Client: What chemical problem does this site pose for a binder?

Consultant: The target, a bacterial YbaK/aminoacyl-tRNA synthetase-associated domain-containing protein, presents hydrophobic side chains beside basic ones. A binder has to cover the former while accommodating the charges. All structures and outcomes here are computed predictions, not assay measurements.

Client: The target sequence is MTTTHEKLLALLDQHQARYTLMEHAPTGKCEEVAAIRGTAIGQGAKALVCHVKGNGIRQHVLAVLPADQQADLTRVASAAGGTRASLASPAEVDKLTGCVFGAIPPFSFHPYLRLLVDPLLFERFDEIAFNAGLLEKSVILNTDDYRALCKAKILNIIQ

The starting 64-residue minibinder is MSKLEKIYSKIFDRVIEKLKEKGFDELIKFHEPDRSILIKLIKKGDYEEAKDIVEDVQKFLDTL

In silico complex, binder last:
């Protein structure tokens, strides 16, 4: 069974994306991992699995935003066409991503997990950083390559 | 706060407590919108939607 970490690296390699793979002590906390990586906190890509309901919508989204920002769940809900967004349960996160909290990369490999990305992620840094499906592995990825690959709805989902 | 509001709102207290126990304090803030919506729904008498929120939060708690 192919892990999310393996799927991520295969995707990046297949598209000849410009990235560095880094191993480190396990952490999913944005401030800790930024220090370990030697990156600005806002260079980090934070990924949250949300369940969106309302207006006949019942779907999951992966909301991706800079790690120095806070998600606006009302905006996440509206972005997906619903009225309410909540954090997905740990069981749903595992089923949809194969990852634990803090390890989720900003890509969806599940047909029922729709990707939303805040545009601020593309605007400040030439590289973004994120956990690569494991708490002890990070990817630092060229921002333009991420934008080309992510296949996301891009809109404001931060406070 | 009505008796029903207090009963349903207590599930959020349990979630917050368990998030703290597991070291996920940074996730606590994401449950406050659901608590606020729940209270508003109960005050409007929209009990089916209120129950849906409680069931979602219970599922989160049960699998945390």
């Amino acid at each position: 069974m192919t892990t999310t970490h393996e799927k991520l690296l295969a995707l990046l390699d297949q598209h000849q994306a410009r990235y560095t793979l880094m191993e480190h002590a396990p952490t999913g906390k944005c401030e800790e991992v930024a220090a370990i990586r030697g990156t600005a906190i806002g260079q980090g890509a934070k990924a949250l699995v949300c369940h969106v309901k309302g207006n006949g919508i019942r779907q999951h989204v992966l909301a991706v935003l800079p790690a120095d920002q806070q998600a606006d769940l009302t905006r996440v809900a509206s972005a997906a066409g619903g009225t309410r967004a909540s954090l997905a349960s740990p069981a749903e996160v595992d089923k949809l991503t194969g990852c634990v909290f803090g390890a989720i990369p900003p890509f969806s490999f599940h047909p029922y997990l729709r990707l939303l990305v805040d545009p601020l992620l593309f605007e400040r840094f030439d590289e973004i950083a994120f956990n690569a499906g494991l708490l002890e592995k990070s990817v630092i990825l060229n921002t333009d390559d991420y934008r080309a690959l992510c296949k996301a709805k891009i809109l404001n989902i931060i406070q | 706060m009505s008796k029903l509001e207090k009963i349903y709102s207590k599930i959020f207290d349990r979630v917050i407590e368990k998030l703290k126990e597991k070291g996920f304090d940074e996730l606590i803030k994401f449950h406050e919108p659901d608590r606020s919506i729940l209270i508003k729904l109960i005050k409007k008498g929209d009990y089916e939607e209120a129950k849906d929120i409680v069931e979602d939060v219970q599922k989160f708690l049960d699998t945390l």

How do they meet?

Consultant: Binder F30 rests against target L48, A71, L73 and L87, while binder F24, L27 and F60 touch target F101. Binder D52 and D56 pair with target K53 and R84. Each variant is compared with the parent sequence, the best so far, and only improvements carry forward.

Client: In the binder, does P to H at position 33 with I to D at position 37 raise, lower or preserve binding?

Consultant: It raises predicted binding greatly, giving a new parent sequence. H33 packs against target L73, where proline had no steady contact, and removing proline may steady the helix. D37 only grazes target R84, which isoleucine packed against, but binder E49 gains a salt bridge there. Binder G23's backbone also hydrogen-bonds to target K29. Neither mutation can be credited alone.

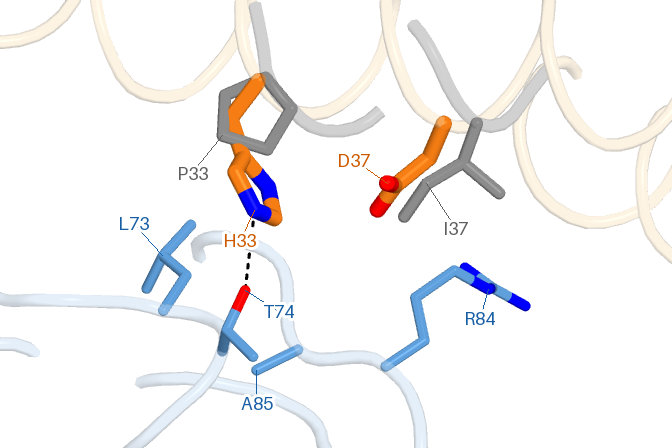
P to H at position 33 and I to D at position 37 near target L73 and R84, with old side chains gray, new ones orange and target residues blue. Dashes in these pictures mark polar contacts in a single prediction; the text counts only contacts that most of the models share.

Client: What would you expect from H to Y at position 33 with D to E at position 34?

Consultant: Probably much weaker binding. Y33 leaves target L73 for a hydrogen bond with Q159. E34 trades aspartate's hydrogen bond to target S86 for looser packing and a salt bridge to R84, and binder G23's bond disappears. The new polar contacts apparently cannot replace the old ones.

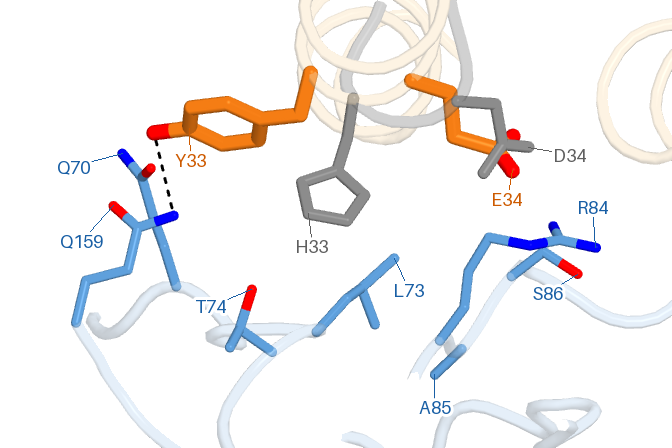
H to Y at position 33 and D to E at position 34, with target L73, R84, S86 and Q159.

Client: Does H to L at position 33 with T to M at position 63 improve or worsen binding?

Consultant: It worsens the prediction sharply, leaving no reliable bound arrangement. H33 lay against target L73, and T63 against P90 and A91. Both replacements are more hydrophobic, so added grease alone seems insufficient.

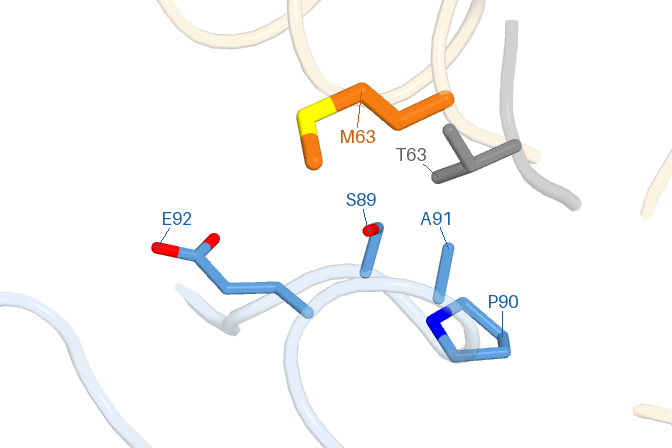
T to M at position 63, with target P90 and A91.

Client: Is binding raised, lowered or preserved by I to T at position 53 with T to V at position 63?

Consultant: Lowered greatly in the model, which cannot place the binder confidently. Threonine offers target R84 less nonpolar surface than isoleucine, while valine removes a hydroxyl near target P90 and A91. Either could matter.

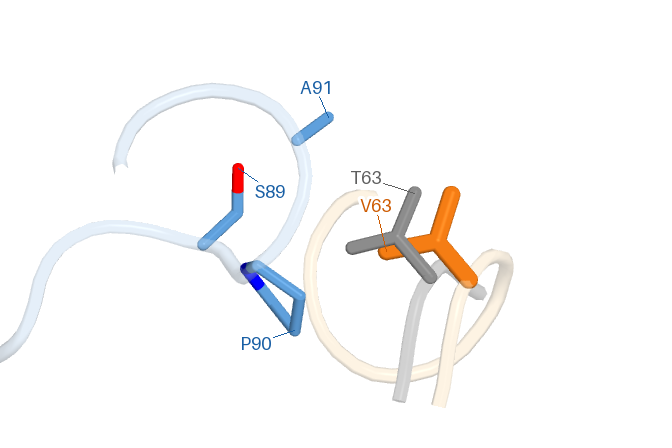
T to V at position 63, with target S89, P90 and A91.

Client: What should F to Y at position 30 with D to E at position 56 do?

Consultant: Probably nothing, so the parent sequence stays. Y30 keeps phenylalanine's packing and adds a hydrogen bond to target A71's backbone. E56 keeps the salt bridge to target K53 and adds R84 but leaves H51, and binder G23's bond goes. Gains and losses may cancel.

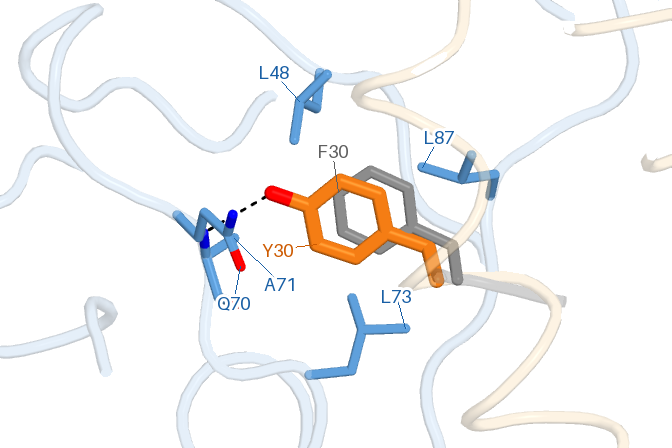
F to Y at position 30, with target L48, A71, L73 and L87.

Client: Does D to E at position 37 with D to N at position 56 help or hurt?

Consultant: Neither; the prediction looks neutral. Position 37 loses its faint contact with target R84. Uncharged N56 gives up target H51 and the K53 salt bridge, suggesting that bridge is dispensable here.

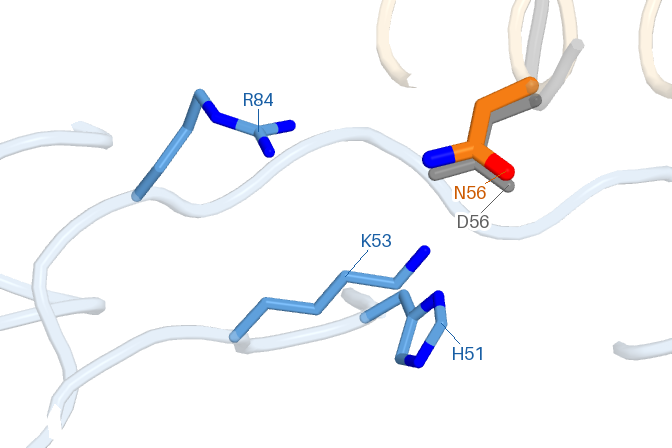
D to N at position 56, with target H51, K53 and R84.

Client: Where does binding go with I to A at position 53 and F to I at position 60?

Consultant: Far down, by prediction, with no dependable complex. I53 packed against target R84, and F60 spanned target L87 through P90 plus F101. Shrinking both plausibly removes too much contact surface.

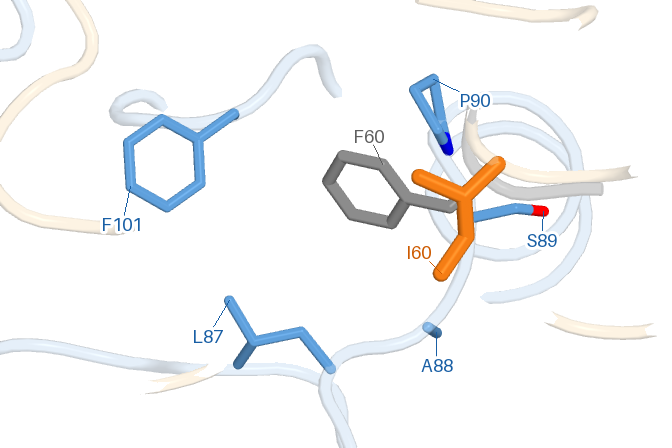
F to I at position 60, with target L87, P90 and F101.

Client: What do you expect of D to Q at position 34 with K to P at position 59?

Consultant: Probably a large weakening. Q34 loses the hydrogen bond to target S86. Proline, like lysine, only brushes target S89, but may distort the third helix. Binder G23, K29 and H33 also lose their contacts.

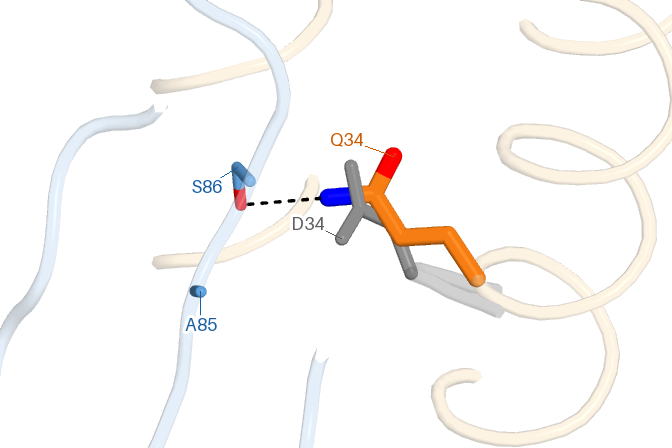
D to Q at position 34, with target A85 and S86.

Client: Is K to H at position 29 with H to I at position 33 better or worse?

Consultant: Worse, as modelled. H29 hydrogen-bonds to target Q159 instead of Q70, and I33 loses target L73. Binder T63 gains a bond to target A91's backbone, but binder G23 and E49 lose their partners, perhaps outweighing it.

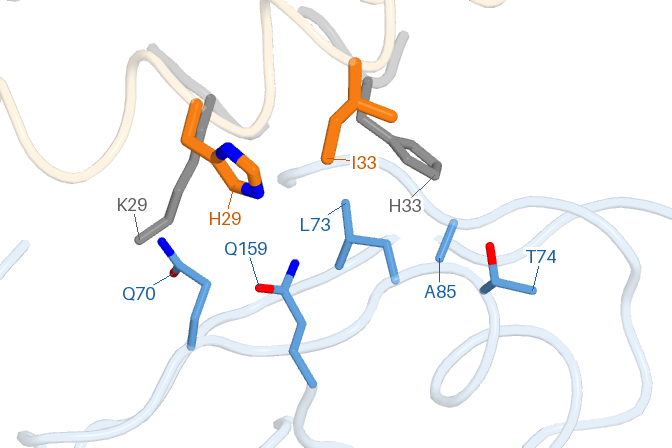
K to H at position 29 and H to I at position 33, with target Q70, L73 and Q159.

Client: Does H to W at position 33 with L to V at position 64 raise, lower or preserve binding?

Consultant: It lowers predicted binding steeply, and the placement becomes uncertain. Tryptophan may be too bulky where histidine met target L73, or valine too short where leucine met target P90.

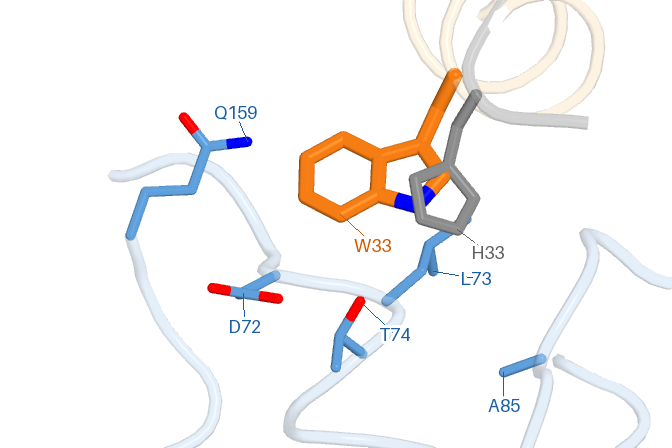
H to W at position 33, with target L73 and T74.

Client: What would E to R at position 49 with D to F at position 56 do?

Consultant: Probably weaken binding greatly; no convincing complex emerges. Both acids formed salt bridges, E49 with target R84 and D56 with K53. Arginine could repel that basic patch, and phenylalanine could crowd it.

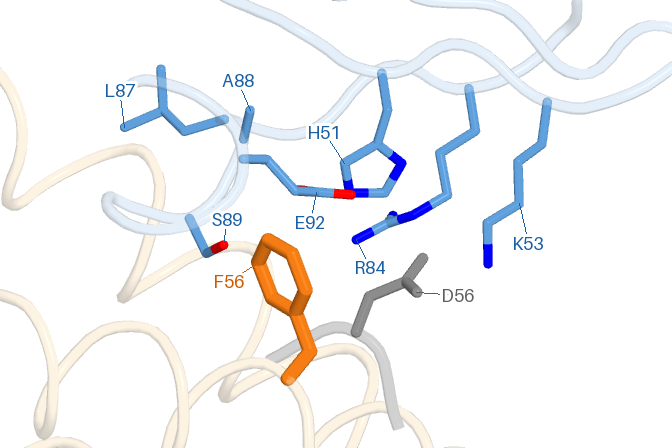
D to F at position 56, with target H51, K53 and R84.

Client: Does F to Y at position 30 with D to A at position 52 improve or worsen things?

Consultant: Neither, in the prediction. Y30 again bonds to target A71's backbone, while A52 loses the salt bridges to target K53 and R84, and binder G23's bond goes. The neighboring acids may compensate.

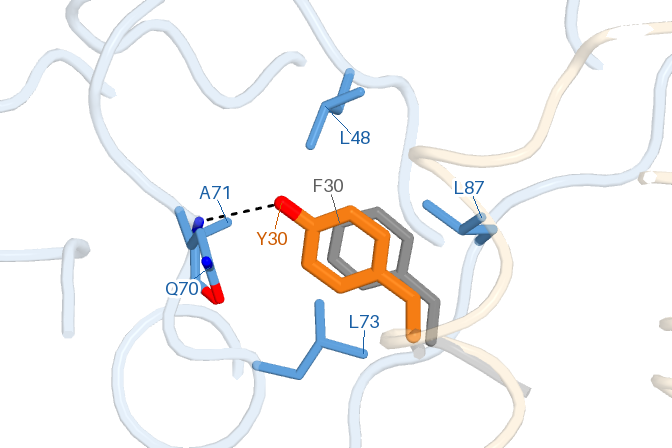
F to Y at position 30, with target A71, L73 and L87.

Client: Is binding raised, lowered or preserved by F to V at position 24 with K to L at position 29?

Consultant: The model has it lowered. V24, in a loop, no longer reaches target F101, and leucine cannot make lysine's hydrogen bond to target Q70. Binder F60 also leaves F101, and binder E26, arriving there, is probably a poor hydrophobic substitute.

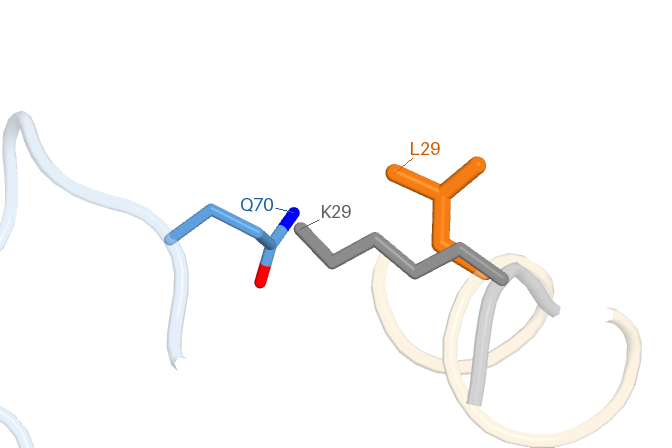
K to L at position 29, with target Q70.

Client: What do you expect from K to R at position 29 with L to R at position 64?

Consultant: Probably much weaker binding. R29 keeps the bond to target Q70 and adds one to A71's backbone. But R64 abandons target P90, scarcely reaching V100, and binder T63 loses target A91. The loosened binder tail is the likelier cause.

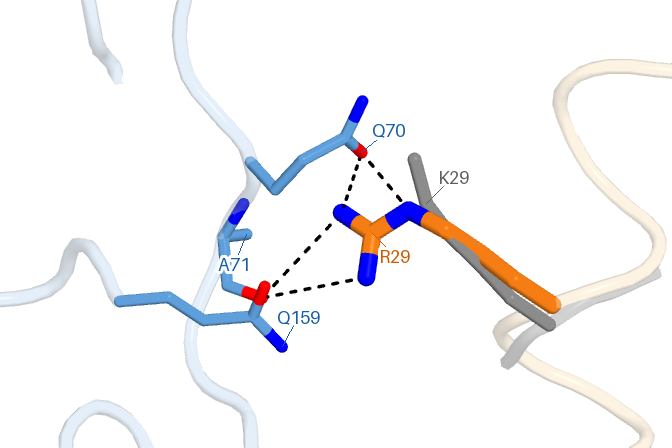
K to R at position 29, with target Q70 and A71.

Client: Does F to M at both positions 30 and 60 help or hurt?

Consultant: It hurts the prediction badly, with no trustworthy placement. These rings covered the target's leucine cluster and the surface around P90 and F101. Flexible methionines may not reproduce their broad, flat packing.

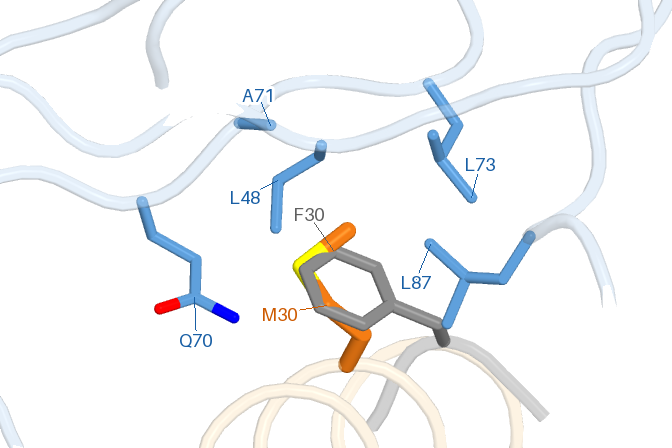
F to M at position 30, with target L48, L73 and L87.

Client: Where does binding go with F to M at position 24 and F to Y at position 30?

Consultant: Up, by prediction, making this the parent sequence. M24 retains contact with target F101, and Y30 adds its bond to target A71's backbone, though binder G23's bond goes. Tyrosine's earlier pairings were neutral, so methionine may contribute, but neither mutation is isolated.

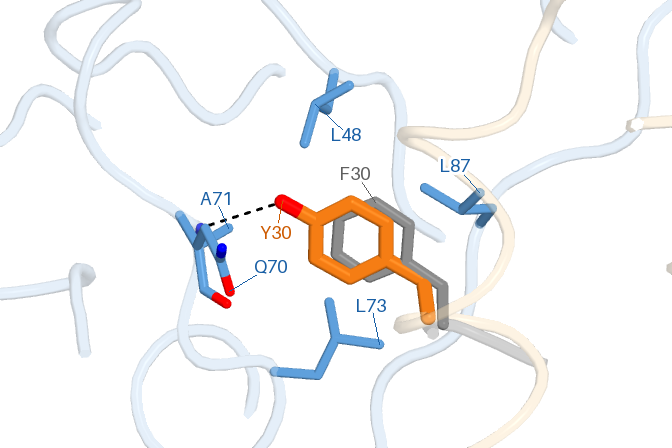
F to Y at position 30, with target L48, Q70 and A71.

Client: What should E to Y at position 26 with Y to F at position 30 do?

Consultant: Probably weaken binding. Position 26 swaps glancing contacts with target C30 and K46 for one with F101. F30 keeps the leucines but loses target A71, and binder D52 gains a salt bridge to target R58. That fits a useful hydroxyl, though Y26 could also be responsible.

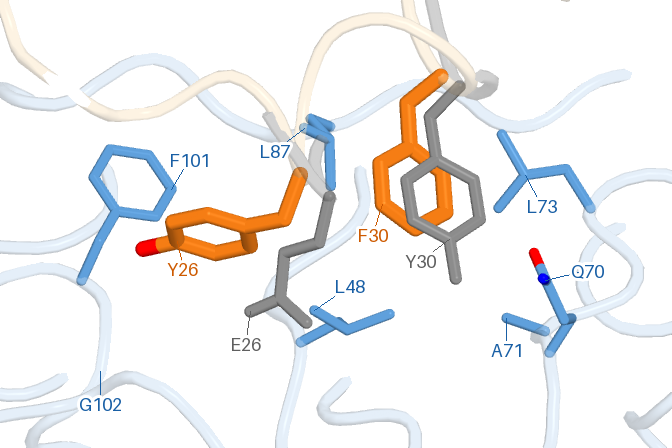
Y to F at position 30 and E to Y at position 26, with target A71 and F101.

Client: Is Y to R at position 30 with D to N at position 56 better or worse?

Consultant: Far worse in the model, with no settled complex. N56 removes the acid facing target K53, but was tolerated earlier. Suspicion therefore falls on replacing the ring among the target's leucines with a charge.

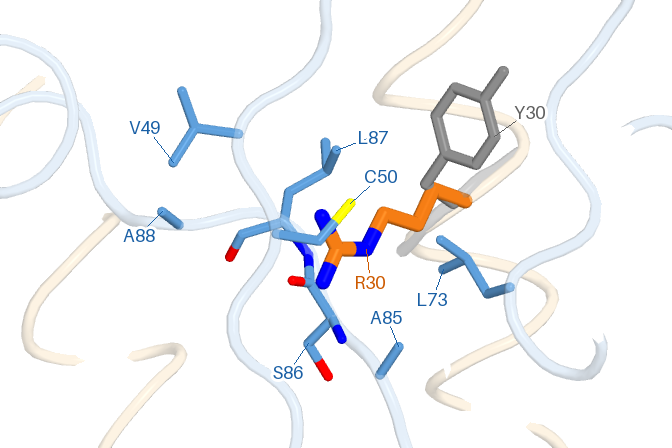
Y to R at position 30, overlaid on the parent sequence's pose, with target L73 and L87.

Client: Does L to Y at position 27 with V to S at position 57 raise, lower or preserve binding?

Consultant: It raises predicted binding, and both mutations are kept. Y27 retains target L87 and F101 and adds L48, although binder F60 leaves L87. Neither residue at position 57 steadily touches the target. The larger ring plausibly fills the site better, but serine could act indirectly.

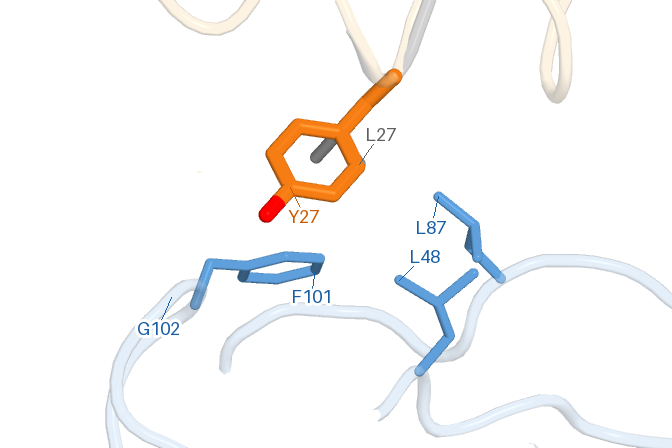
L to Y at position 27, with target L48, L87 and F101.

Client: Which design is best overall?

Consultant: That last variant, predicted to bind far better than the start, with a confidently modelled interface. It carries M24, Y27, Y30, H33, D37 and S57: MSKLEKIYSKIFDRVIEKLKEKGMDEYIKYHEHDRSDLIKLIKKGDYEEAKDIVEDSQKFLDTL

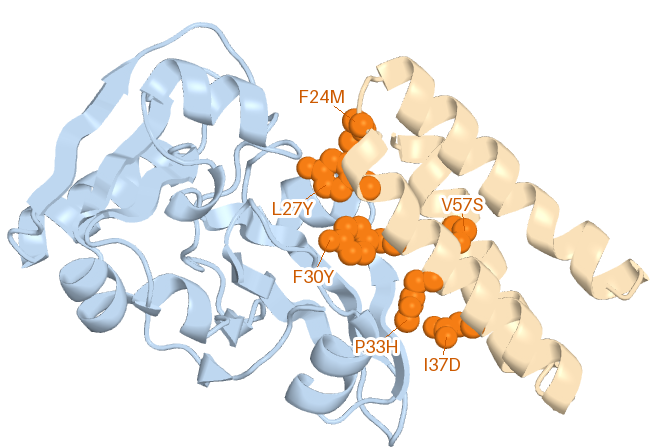
The final complex, target pale blue and binder pale orange, with side chains that differ from the start as orange spheres.

Client: What does this target want from a binder?

Consultant: The predictions favor aromatic rings at binder positions 27, 30 and 60, covering target L48, L73, L87, P90 and F101, with tyrosine at 30 also bonding to A71's backbone. Around them, they favor M24 reaching target F101, K29 beside Q70, H33 against L73, D34 bonding to S86, I53 against R84, and T63 and L64 over P90. Acids at binder positions 49, 52 and 56 suit target K53 and R84, although losing the charge at either 52 or 56 appears tolerable.

Since mutations came in pairs, the warnings are inferences: avoid shrinking the hydrophobic contacts, replacing H33 or D34, putting proline in the third helix, or placing positive charge at binder positions 30, 49 or 64.